# Side-chain swaps in an antibody Fv against a carrier domain-containing protein

The target is a carrier domain-containing protein from the Terrabacteria group, or possibly one domain of it.

Target (residues unprefixed): MSLLARVTFCLCSQFMGSQSMSSVLDRITQLIDENLEVDGQPLGRPLDIDINIADAGVPSGDIIAFWKLVNEEFGIEISGEDFAELLTVRSLIKYLETHAG

Starting Fv (heavy chain H: and light chain L:, each numbered sequentially): VH: EVQLQESGPSLVKPSQTLSLTCSVTGDSVTKYSRSWIRKFPGNKLEYMGYISPKDKTKYHPSLKSRISITRDTSKNQYYLQLNSVTTEDTATYYCARYGRDYWGQGTSVTVSS VL: DIVLTQSPATLSVTPGDSVSLSCRASQSIIEGLHWYQQKSHESPRLLIKYADDLVSGIPSRFSGSGSGTDFTLSINSVETEDFGMYFCQQIFRRPLTFGGGTKLEIK

Computed backbone of the complex, before any changes:
Amino acid sequence: MSLLARVTFCLCSQFMGSQSMSSVLDRITQLIDENLEVDGQPLGRPLDIDINIADAGVPSGDIIAFWKLVNEEFGIEISGEDFAELLTVRSLIKYLETHAG
Amino acid sequence: EVQLQESGPSLVKPSQTLSLTCSVTGDSVTKYSRSWIRKFPGNKLEYMGYISPKDKTKYHPSLKSRISITRDTSKNQYYLQLNSVTTEDTATYYCARYGRDYWGQGTSVTVSS
Amino acid sequence: DIVLTQSPATLSVTPGDSVSLSCRASQSIIEGLHWYQQKSHESPRLLIKYADDLVSGIPSRFSGSGSGTDFTLSINSVETEDFGMYFCQQIFRRPLTFGGGTKLEIK
Repeated sequence: MSLLARVTFCLCSQFMGSQSMSSVLDRITQLIDENLEVDGQPLGRPLDIDINIADAGVPSGDIIAFWKLVNEEFGIEISGEDFAELLTVRSLIKYLETHAG
Repeated sequence: EVQLQESGPSLVKPSQTLSLTCSVTGDSVTKYSRSWIRKFPGNKLEYMGYISPKDKTKYHPSLKSRISITRDTSKNQYYLQLNSVTTEDTATYYCARYGRDYWGQGTSVTVSS
Repeated sequence: DIVLTQSPATLSVTPGDSVSLSCRASQSIIEGLHWYQQKSHESPRLLIKYADDLVSGIPSRFSGSGSGTDFTLSINSVETEDFGMYFCQQIFRRPLTFGGGTKLEIK
């Protein structure tokens, strides 16, 4: 399956999610795609949800900006200390599924 | 337009339970975390706690044994219950939305014999 | 608990003056600081999020700066409606805490 076909499939899945309420996974994937880079490159598709974004090399300033964006997206205020314990994508998704709508 | 409005008693006797209501209009009470903040005489503000969109609560540790924050989605309201009050609980109580971008007008509560 | 120390406690100025209000945290809170204004008989109003993000609808004469432990709210050319109390709040560590406030009053 070509890279272009995989990108097209991901976009279709996101549109289908928007028709019924986007999952936390879809919403976090969107924020990551739009806002996080390592050396000018996105973290990639498919996203490895076990990735730790600090260990992957995302600059600390961008991680702080991402924290702000997550709070705004989900209408909750994760403290900075709590967010620092949620730097794997899986842990962040689990937290948001438990606490946010 | 989003509005929050506190209501409840202005005078409560020591050892009683303080119960306050925040009525929300203009958005759903389930859309954002909802919080209670109080301002003591002398301008000291305290973040008391919140309830999340999924009914998870976090409370200030000093209040955890006697505070309860709940909501009623059908009335678009959320509530503060503070048990066993003392004169040290005399304050103006505010309800606020998540990032504190919207606040109620505040309600003054005096705890006195 | 993280203590926020605001200084000065009172700042007396003439409209048109430019001022800076200080908030110092007892430990690093990175950029996890909000600023509020509270005028007499009103509720607090959020001015600035995350140290330097000006809230929509707040006049551009307000700005915030700082990171770590030292934060500043600046008002360029104070207007008569700006007098009142100013509070900082940290959202880095629970319990979330506020500073003691700075009163901005007319000289």

All structures and binding effects described here are computed, not measured.

## 1. H:Tyr98 to His

H:Tyr98 in CDR-H3 lies against target Asn71, Glu72, Gly75 and Ile76, hydrogen-bonding to Glu72. The mutant is predicted to be affinity-neutral, so the starting design remains the template, the best design so far. Histidine gives up Asn71 and Glu72 but bonds to the Ile76 backbone, which may compensate.

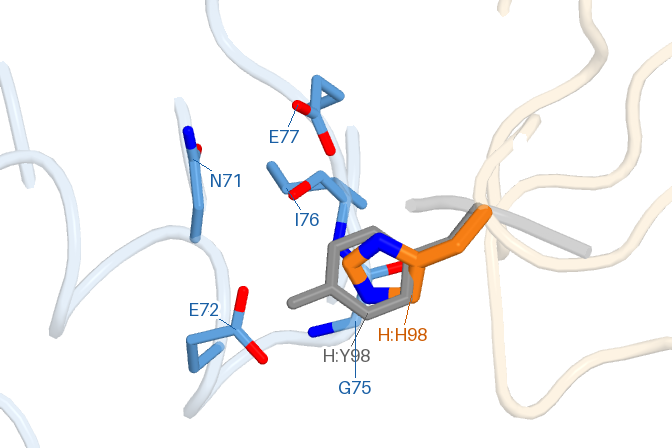
H:Tyr98 to His near Asn71, Glu72, Gly75 and Ile76, with the old side chain gray, the new one orange and target residues blue. Dashes in these pictures mark polar contacts in a single prediction; some don't hold up in repeat predictions, and the text doesn't count them.

## 2. H:Arg100 to Ala, L:Tyr50 to Ala, L:Asp53 to Glu

H:Arg100 in CDR-H3 forms a salt bridge with Glu77. In CDR-L2, L:Tyr50 rests on Trp67 and Lys68 and hydrogen-bonds to Asn71, while L:Asp53 has no lasting contact. Versus the template, this mutant is predicted to be a far weaker binder. It cannot be placed reliably, plausibly because a charge pair and an aromatic surface vanish together.

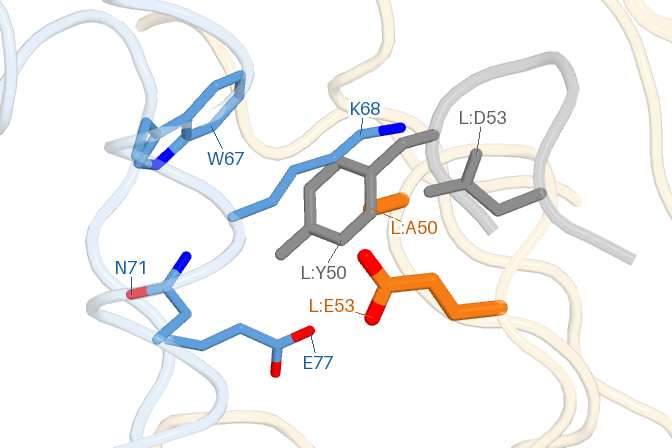
L:Tyr50 to Ala and L:Asp53 to Glu, with Trp67, Lys68, Asn71 and Glu77.

## 3. L:Gly32 to Ile

L:Gly32 in CDR-L1 only grazes Trp67. The swap pushes modelled binding sharply downward. No convincing binding mode emerges, suggesting that a branched side chain lacks room here or distorts the loop.

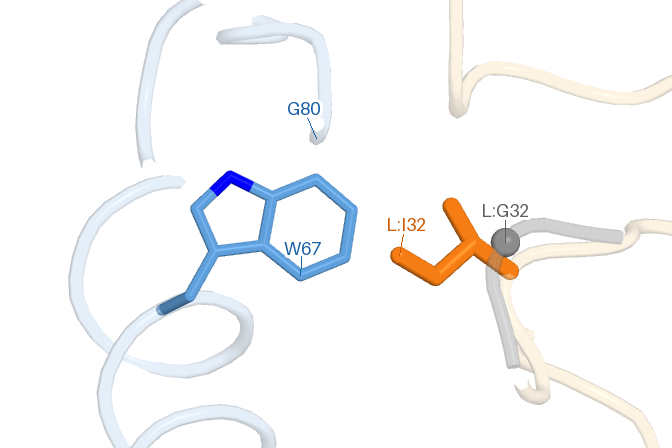
L:Gly32 to Ile, with Trp67 and Gly80.

## 4. H:Tyr32 to Leu

H:Tyr32 in CDR-H1 covers Gly75. Checked in silico, leucine looks like a downgrade. It still meets Gly75, and H:Ser33 gains a bond to that backbone, but L:His34 loses its hydrogen bond to Glu77. A flat ring may fit better over the exposed glycine.

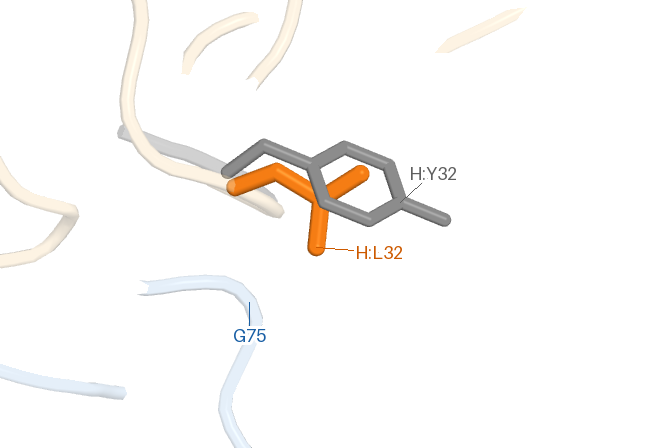
H:Tyr32 to Leu beside Gly75.

## 5. L:Ile30 to Val

L:Ile30 in CDR-L1 contacts Ile64 and Trp67 on a target helix. The swap appears inconsequential for predicted binding. The shorter valine reaches only Ile64, so isoleucine's contact with Trp67 probably contributes little.

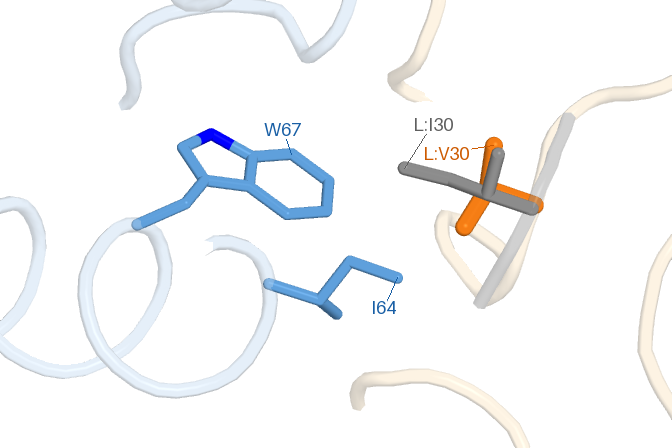
L:Ile30 to Val, with Ile64 and Trp67.

## 6. L:Ile30 to Trp

The same isoleucine, against Ile64 and Trp67, now becomes tryptophan. The computed classification is affinity-enhancing, and the mutant becomes the template. The indole keeps both partners and extends to Gly80 and Ala84, probably burying nonpolar surface that neither isoleucine nor valine can span.

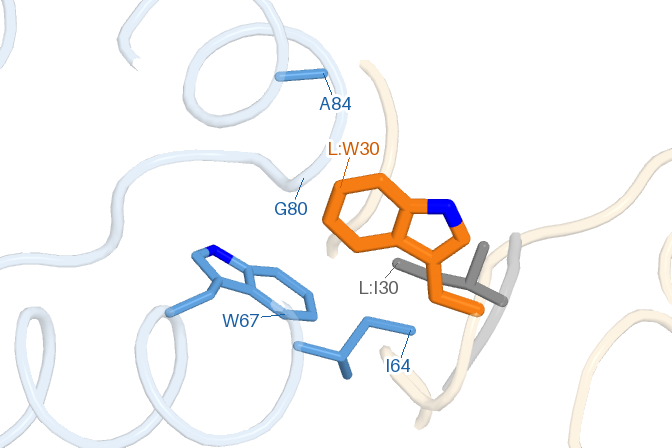
L:Ile30 to Trp, with Ile64, Trp67, Gly80 and Ala84.

## 7. H:Lys56 to Val, L:Val55 to Glu, L:Leu96 to Phe

H:Lys56 in CDR-H2 leans on His99, L:Val55 in CDR-L2 has no stable target partner, and L:Leu96 in CDR-L3 brushes Glu77. Versus the template, the mutant is predicted to be the stronger binder, and all three swaps carry forward. H:Val56 retains His99, L:Glu55 stays unengaged, and L:Phe96 settles against Ser79. The new ring contact is a plausible cause, but no swap is tested alone.

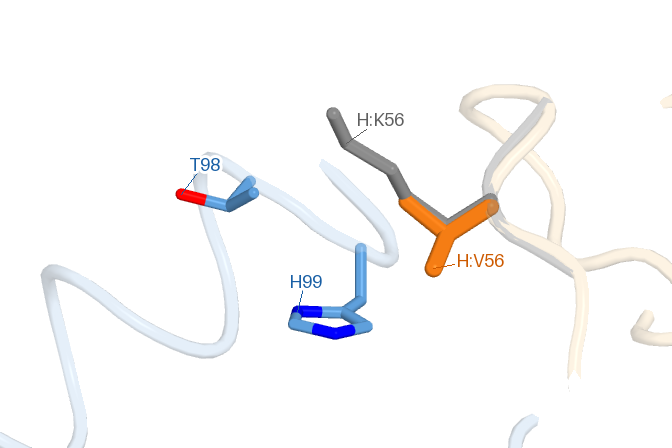
H:Lys56 to Val, with Thr98 and His99.

## 8. H:Tyr32 to Gly, H:Ser33 to Leu, H:Gly99 to Ala

H:Tyr32 covers Gly75, while H:Ser33 shares a backbone hydrogen bond with it and touches Ile76. H:Gly99 in CDR-H3 skims Glu77. Together, the swaps drive predicted binding steeply downward. H:Gly32 hardly reaches Gly75, H:Leu33 meets Ile76 and Glu77 without the backbone bond, and H:Ala99 remains marginal. H:Lys54 and H:Tyr98 also lose bonds to the target backbone, suggesting that the heavy-chain loops sit less snugly.

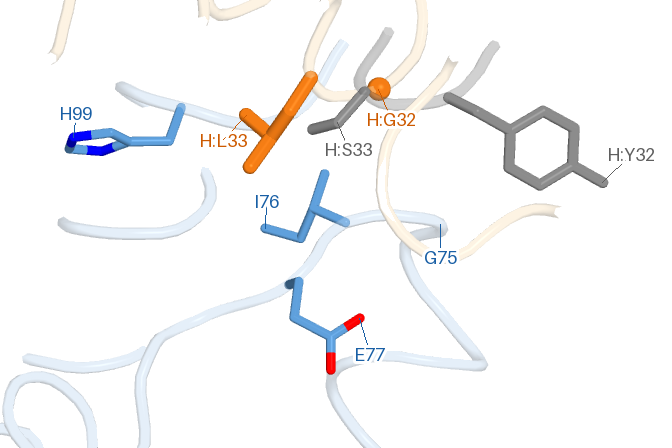
H:Ser33 to Leu and H:Tyr32 to Gly, with Gly75, Ile76, Glu77 and His99.

## 9. H:Pro53 to Arg, H:Tyr98 to Leu, L:Phe92 to Tyr

H:Pro53 in CDR-H2 contacts Ile76 and Ala100. H:Tyr98 bonds to Asn71 and Glu72 and lies along Gly75 to Glu77. L:Phe92 in CDR-L3 holds Gly80 and Glu81 through packing and backbone bonds. In silico, the combination looks like a major downgrade. L:Tyr92 preserves its contacts, but H:Leu98 loses Asn71 and Glu72, and H:Arg53, though bonded to the Phe74 backbone, approaches target Arg27. L:Arg94 also loses its salt bridge to Asp82. Charge repulsion and lost polar contacts may both contribute.

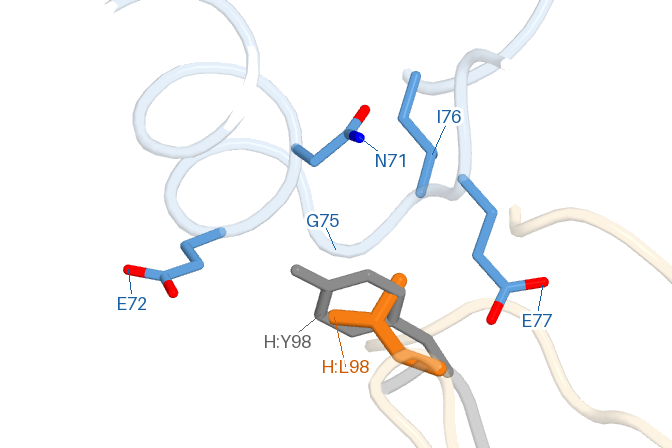
H:Tyr98 to Leu, with Asn71, Glu72, Gly75, Ile76 and Glu77.

## 10. L:Lys49 to Tyr

The framework residue L:Lys49 forms a salt bridge with Glu72. The swap appears severely detrimental to predicted binding. The mutant's placement is uncertain; tyrosine removes a positive charge facing an acidic surface and may also crowd its neighbours.

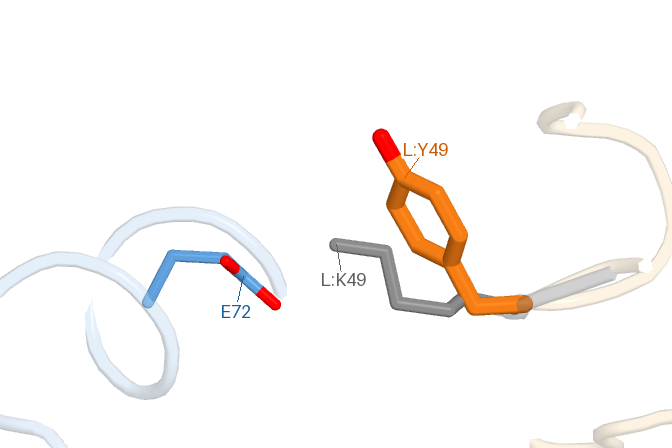
L:Lys49 to Tyr near Glu72, with the mutant superposed on the template's pose.

## 11. L:Phe92 to Gln

L:Phe92 lies against Gly80 and Glu81 and pairs with their backbone. The mutant is predicted to be strongly affinity-reducing. The Fv docks differently, with L:Gln92 touching Gly44 and Arg45 and bonding to the latter's backbone. Since tyrosine preserves the original contacts, an aromatic ring may help hold this loop in register.

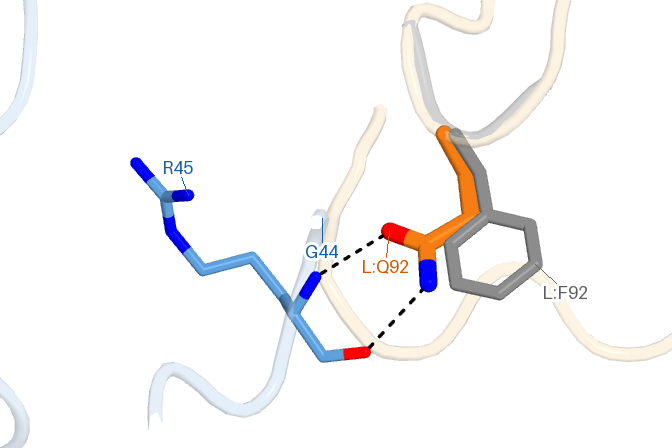
L:Phe92 to Gln near Gly44 and Arg45, with the template superposed on the new pose.

## 12. H:Ser33 to His

H:Ser33 pairs with the Gly75 backbone and touches Ile76. Against the template, the mutant is expected to be the stronger binder, and it carries forward. Histidine keeps both interactions, packs against Glu77 and hydrogen-bonds to its backbone. Its advantage probably lies in combining reach with a polar group, which leucine lacks.

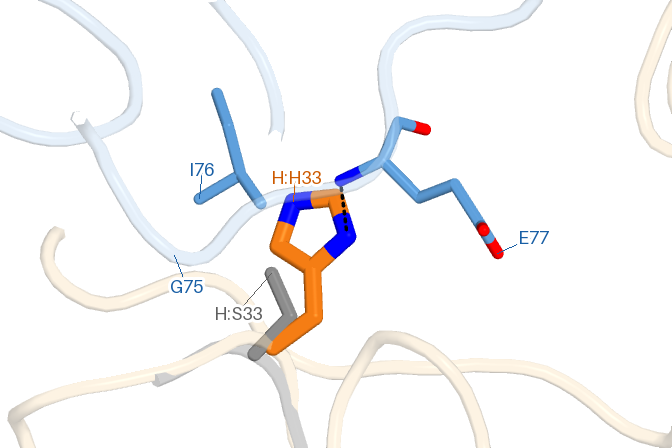
H:Ser33 to His, with Gly75, Ile76 and Glu77.

## 13. H:Tyr98 to Gly, L:Ile91 to Phe, L:Phe92 to Val

In this template H:Tyr98 contacts Gly75 and Ile76. L:Ile91 touches Trp67 and Glu77 and pairs with the Gly80 backbone, while L:Phe92 holds Gly80 and Glu81. Checked computationally, the mutant looks like a large downgrade. No dependable complex results, perhaps because two rings are removed while another enters a tight space.

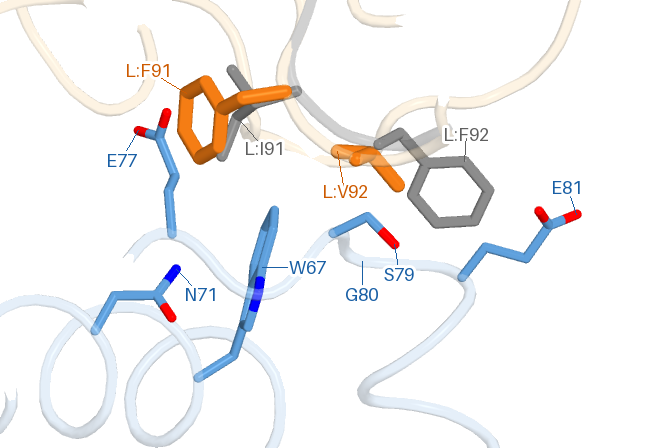
L:Ile91 to Phe and L:Phe92 to Val, superposed on the template's pose near Trp67, Glu77, Gly80 and Glu81.

## 14. H:Tyr98 to His

The first swap recurs, with H:Tyr98 now resting only on Gly75 and Ile76. It again appears inconsequential for modelled binding and is not retained. Histidine keeps both contacts and bonds to the Ile76 backbone, while L:Phe96 gains Glu77. Either ring seems adequate.

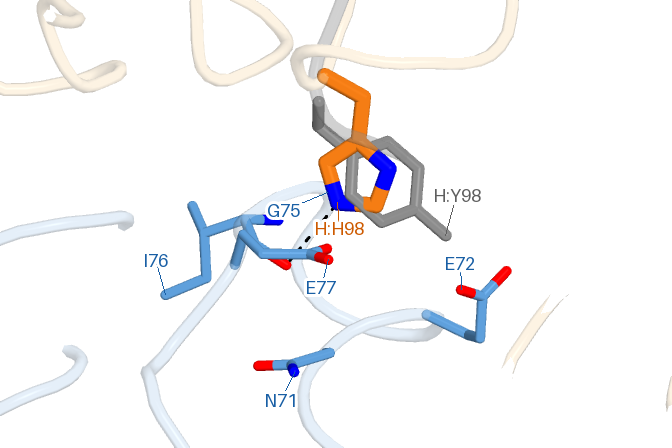
H:Tyr98 to His, with Asn71, Glu72, Gly75, Ile76 and Glu77.

## 15. H:Ser52 to Lys, L:Tyr50 to Phe, L:Phe96 to Tyr

H:Ser52 in CDR-H2 bonds to the His99 backbone, L:Tyr50 engages Trp67, Lys68 and Asn71, and L:Phe96 touches Ser79. The computed classification is strongly affinity-reducing. H:Lys52 still bonds to His99, but H:Lys54 loses its backbone bond there, H:Val56 its packing, and H:His33 its bond to Gly75. L:Phe50 loses the Asn71 hydrogen bond, while L:Tyr96 keeps Ser79. Lysine's bulk and the missing hydroxyl may outweigh new polar contacts with Lys68.

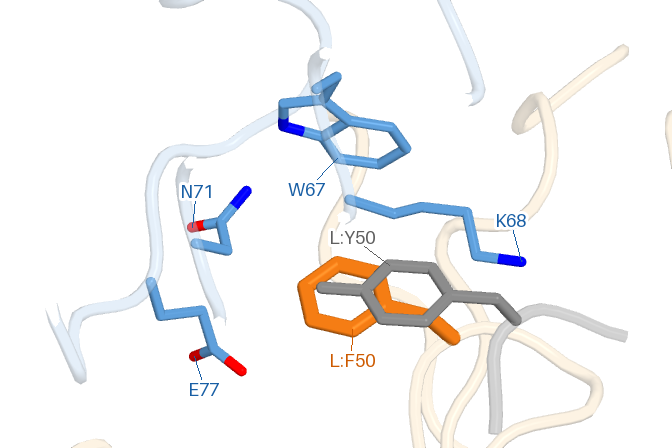
L:Tyr50 to Phe, with Trp67, Lys68, Asn71 and Glu77.

## 16. L:Ile91 to Val

L:Ile91 contacts Trp67, Glu77 and the Gly80 backbone. Versus the template, the mutant is predicted to bind about equally well and is not adopted. Valine preserves these interactions, so the extra carbon seems dispensable. Nearby, L:Tyr50 and L:Phe96 gain Glu77, while L:Glu31 stops packing against Lys68.

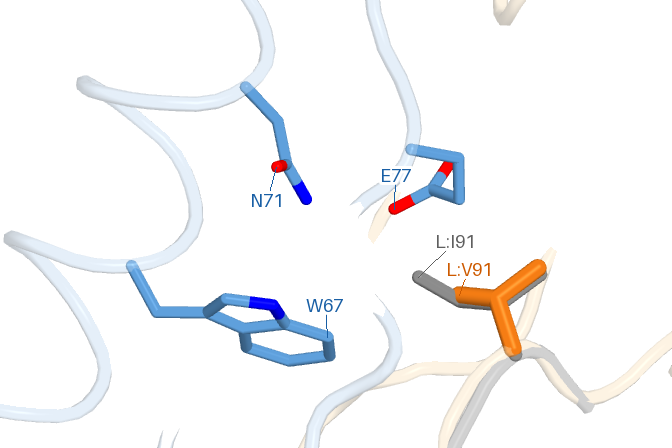
L:Ile91 to Val, with Trp67, Asn71 and Glu77.

## 17. L:Arg94 to Lys

L:Arg94 in CDR-L3 forms a salt bridge with Asp82. The swap leaves predicted binding essentially unmoved, and the template stands. Lysine keeps the bridge and touches Ser79, suggesting that charge matters more than the group carrying it.

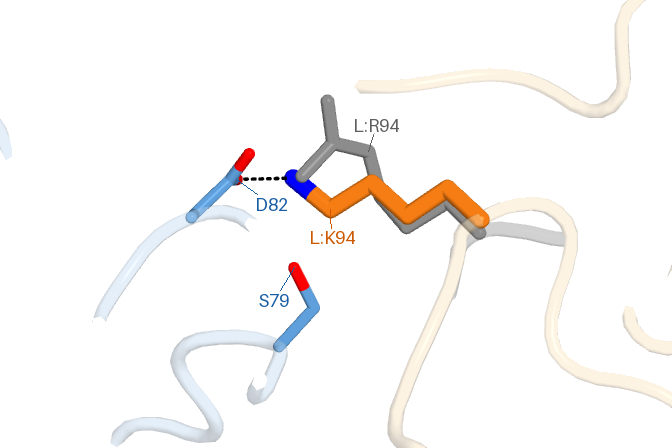
L:Arg94 to Lys, with Ser79 and Asp82.

## The final design and what the predictions favor

Mutant 12 is the best design, predicted to bind far better than the start. It carries H:Ser33 to His, H:Lys56 to Val, L:Ile30 to Trp, L:Val55 to Glu and L:Leu96 to Phe.

Final Fv: VH: EVQLQESGPSLVKPSQTLSLTCSVTGDSVTKYHRSWIRKFPGNKLEYMGYISPKDVTKYHPSLKSRISITRDTSKNQYYLQLNSVTTEDTATYYCARYGRDYWGQGTSVTVSS VL: DIVLTQSPATLSVTPGDSVSLSCRASQSIWEGLHWYQQKSHESPRLLIKYADDLESGIPSRFSGSGSGTDFTLSINSVETEDFGMYFCQQIFRRPFTFGGGTKLEIK

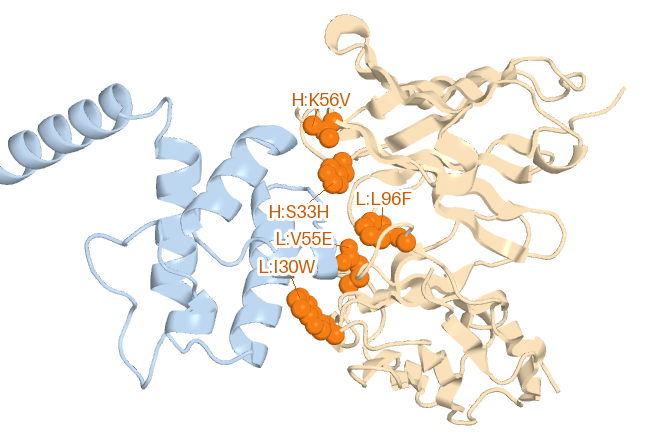
The final complex, with the target pale blue, the binder pale orange and side chains that differ from the start as orange spheres.

The predictions favor a binder that grips the target from Gly75 to Glu81 through backbone hydrogen bonds at H:33, L:91 and L:92. They prefer histidine at H:33, rings at H:32, H:98 and L:92, and isoleucine or valine at L:91. A large aromatic at L:30 suits the patch around Ile64 and Trp67. Tyrosine at L:50, phenylalanine at L:96 and compact residues at H:52, H:53 and H:56 are supported only by combined swaps.

Around this core, the models pair H:Arg100 with Glu77, L:Arg93 with Glu81, arginine or lysine at L:94 with Asp82, and L:Glu31 with Lys68. They also prefer lysine to tyrosine at L:49, although its Glu72 bridge is not among the final contacts. They disfavor bulk at L:32, glutamine at L:92, and combinations that strip interface rings or bring positive charge near target Arg27.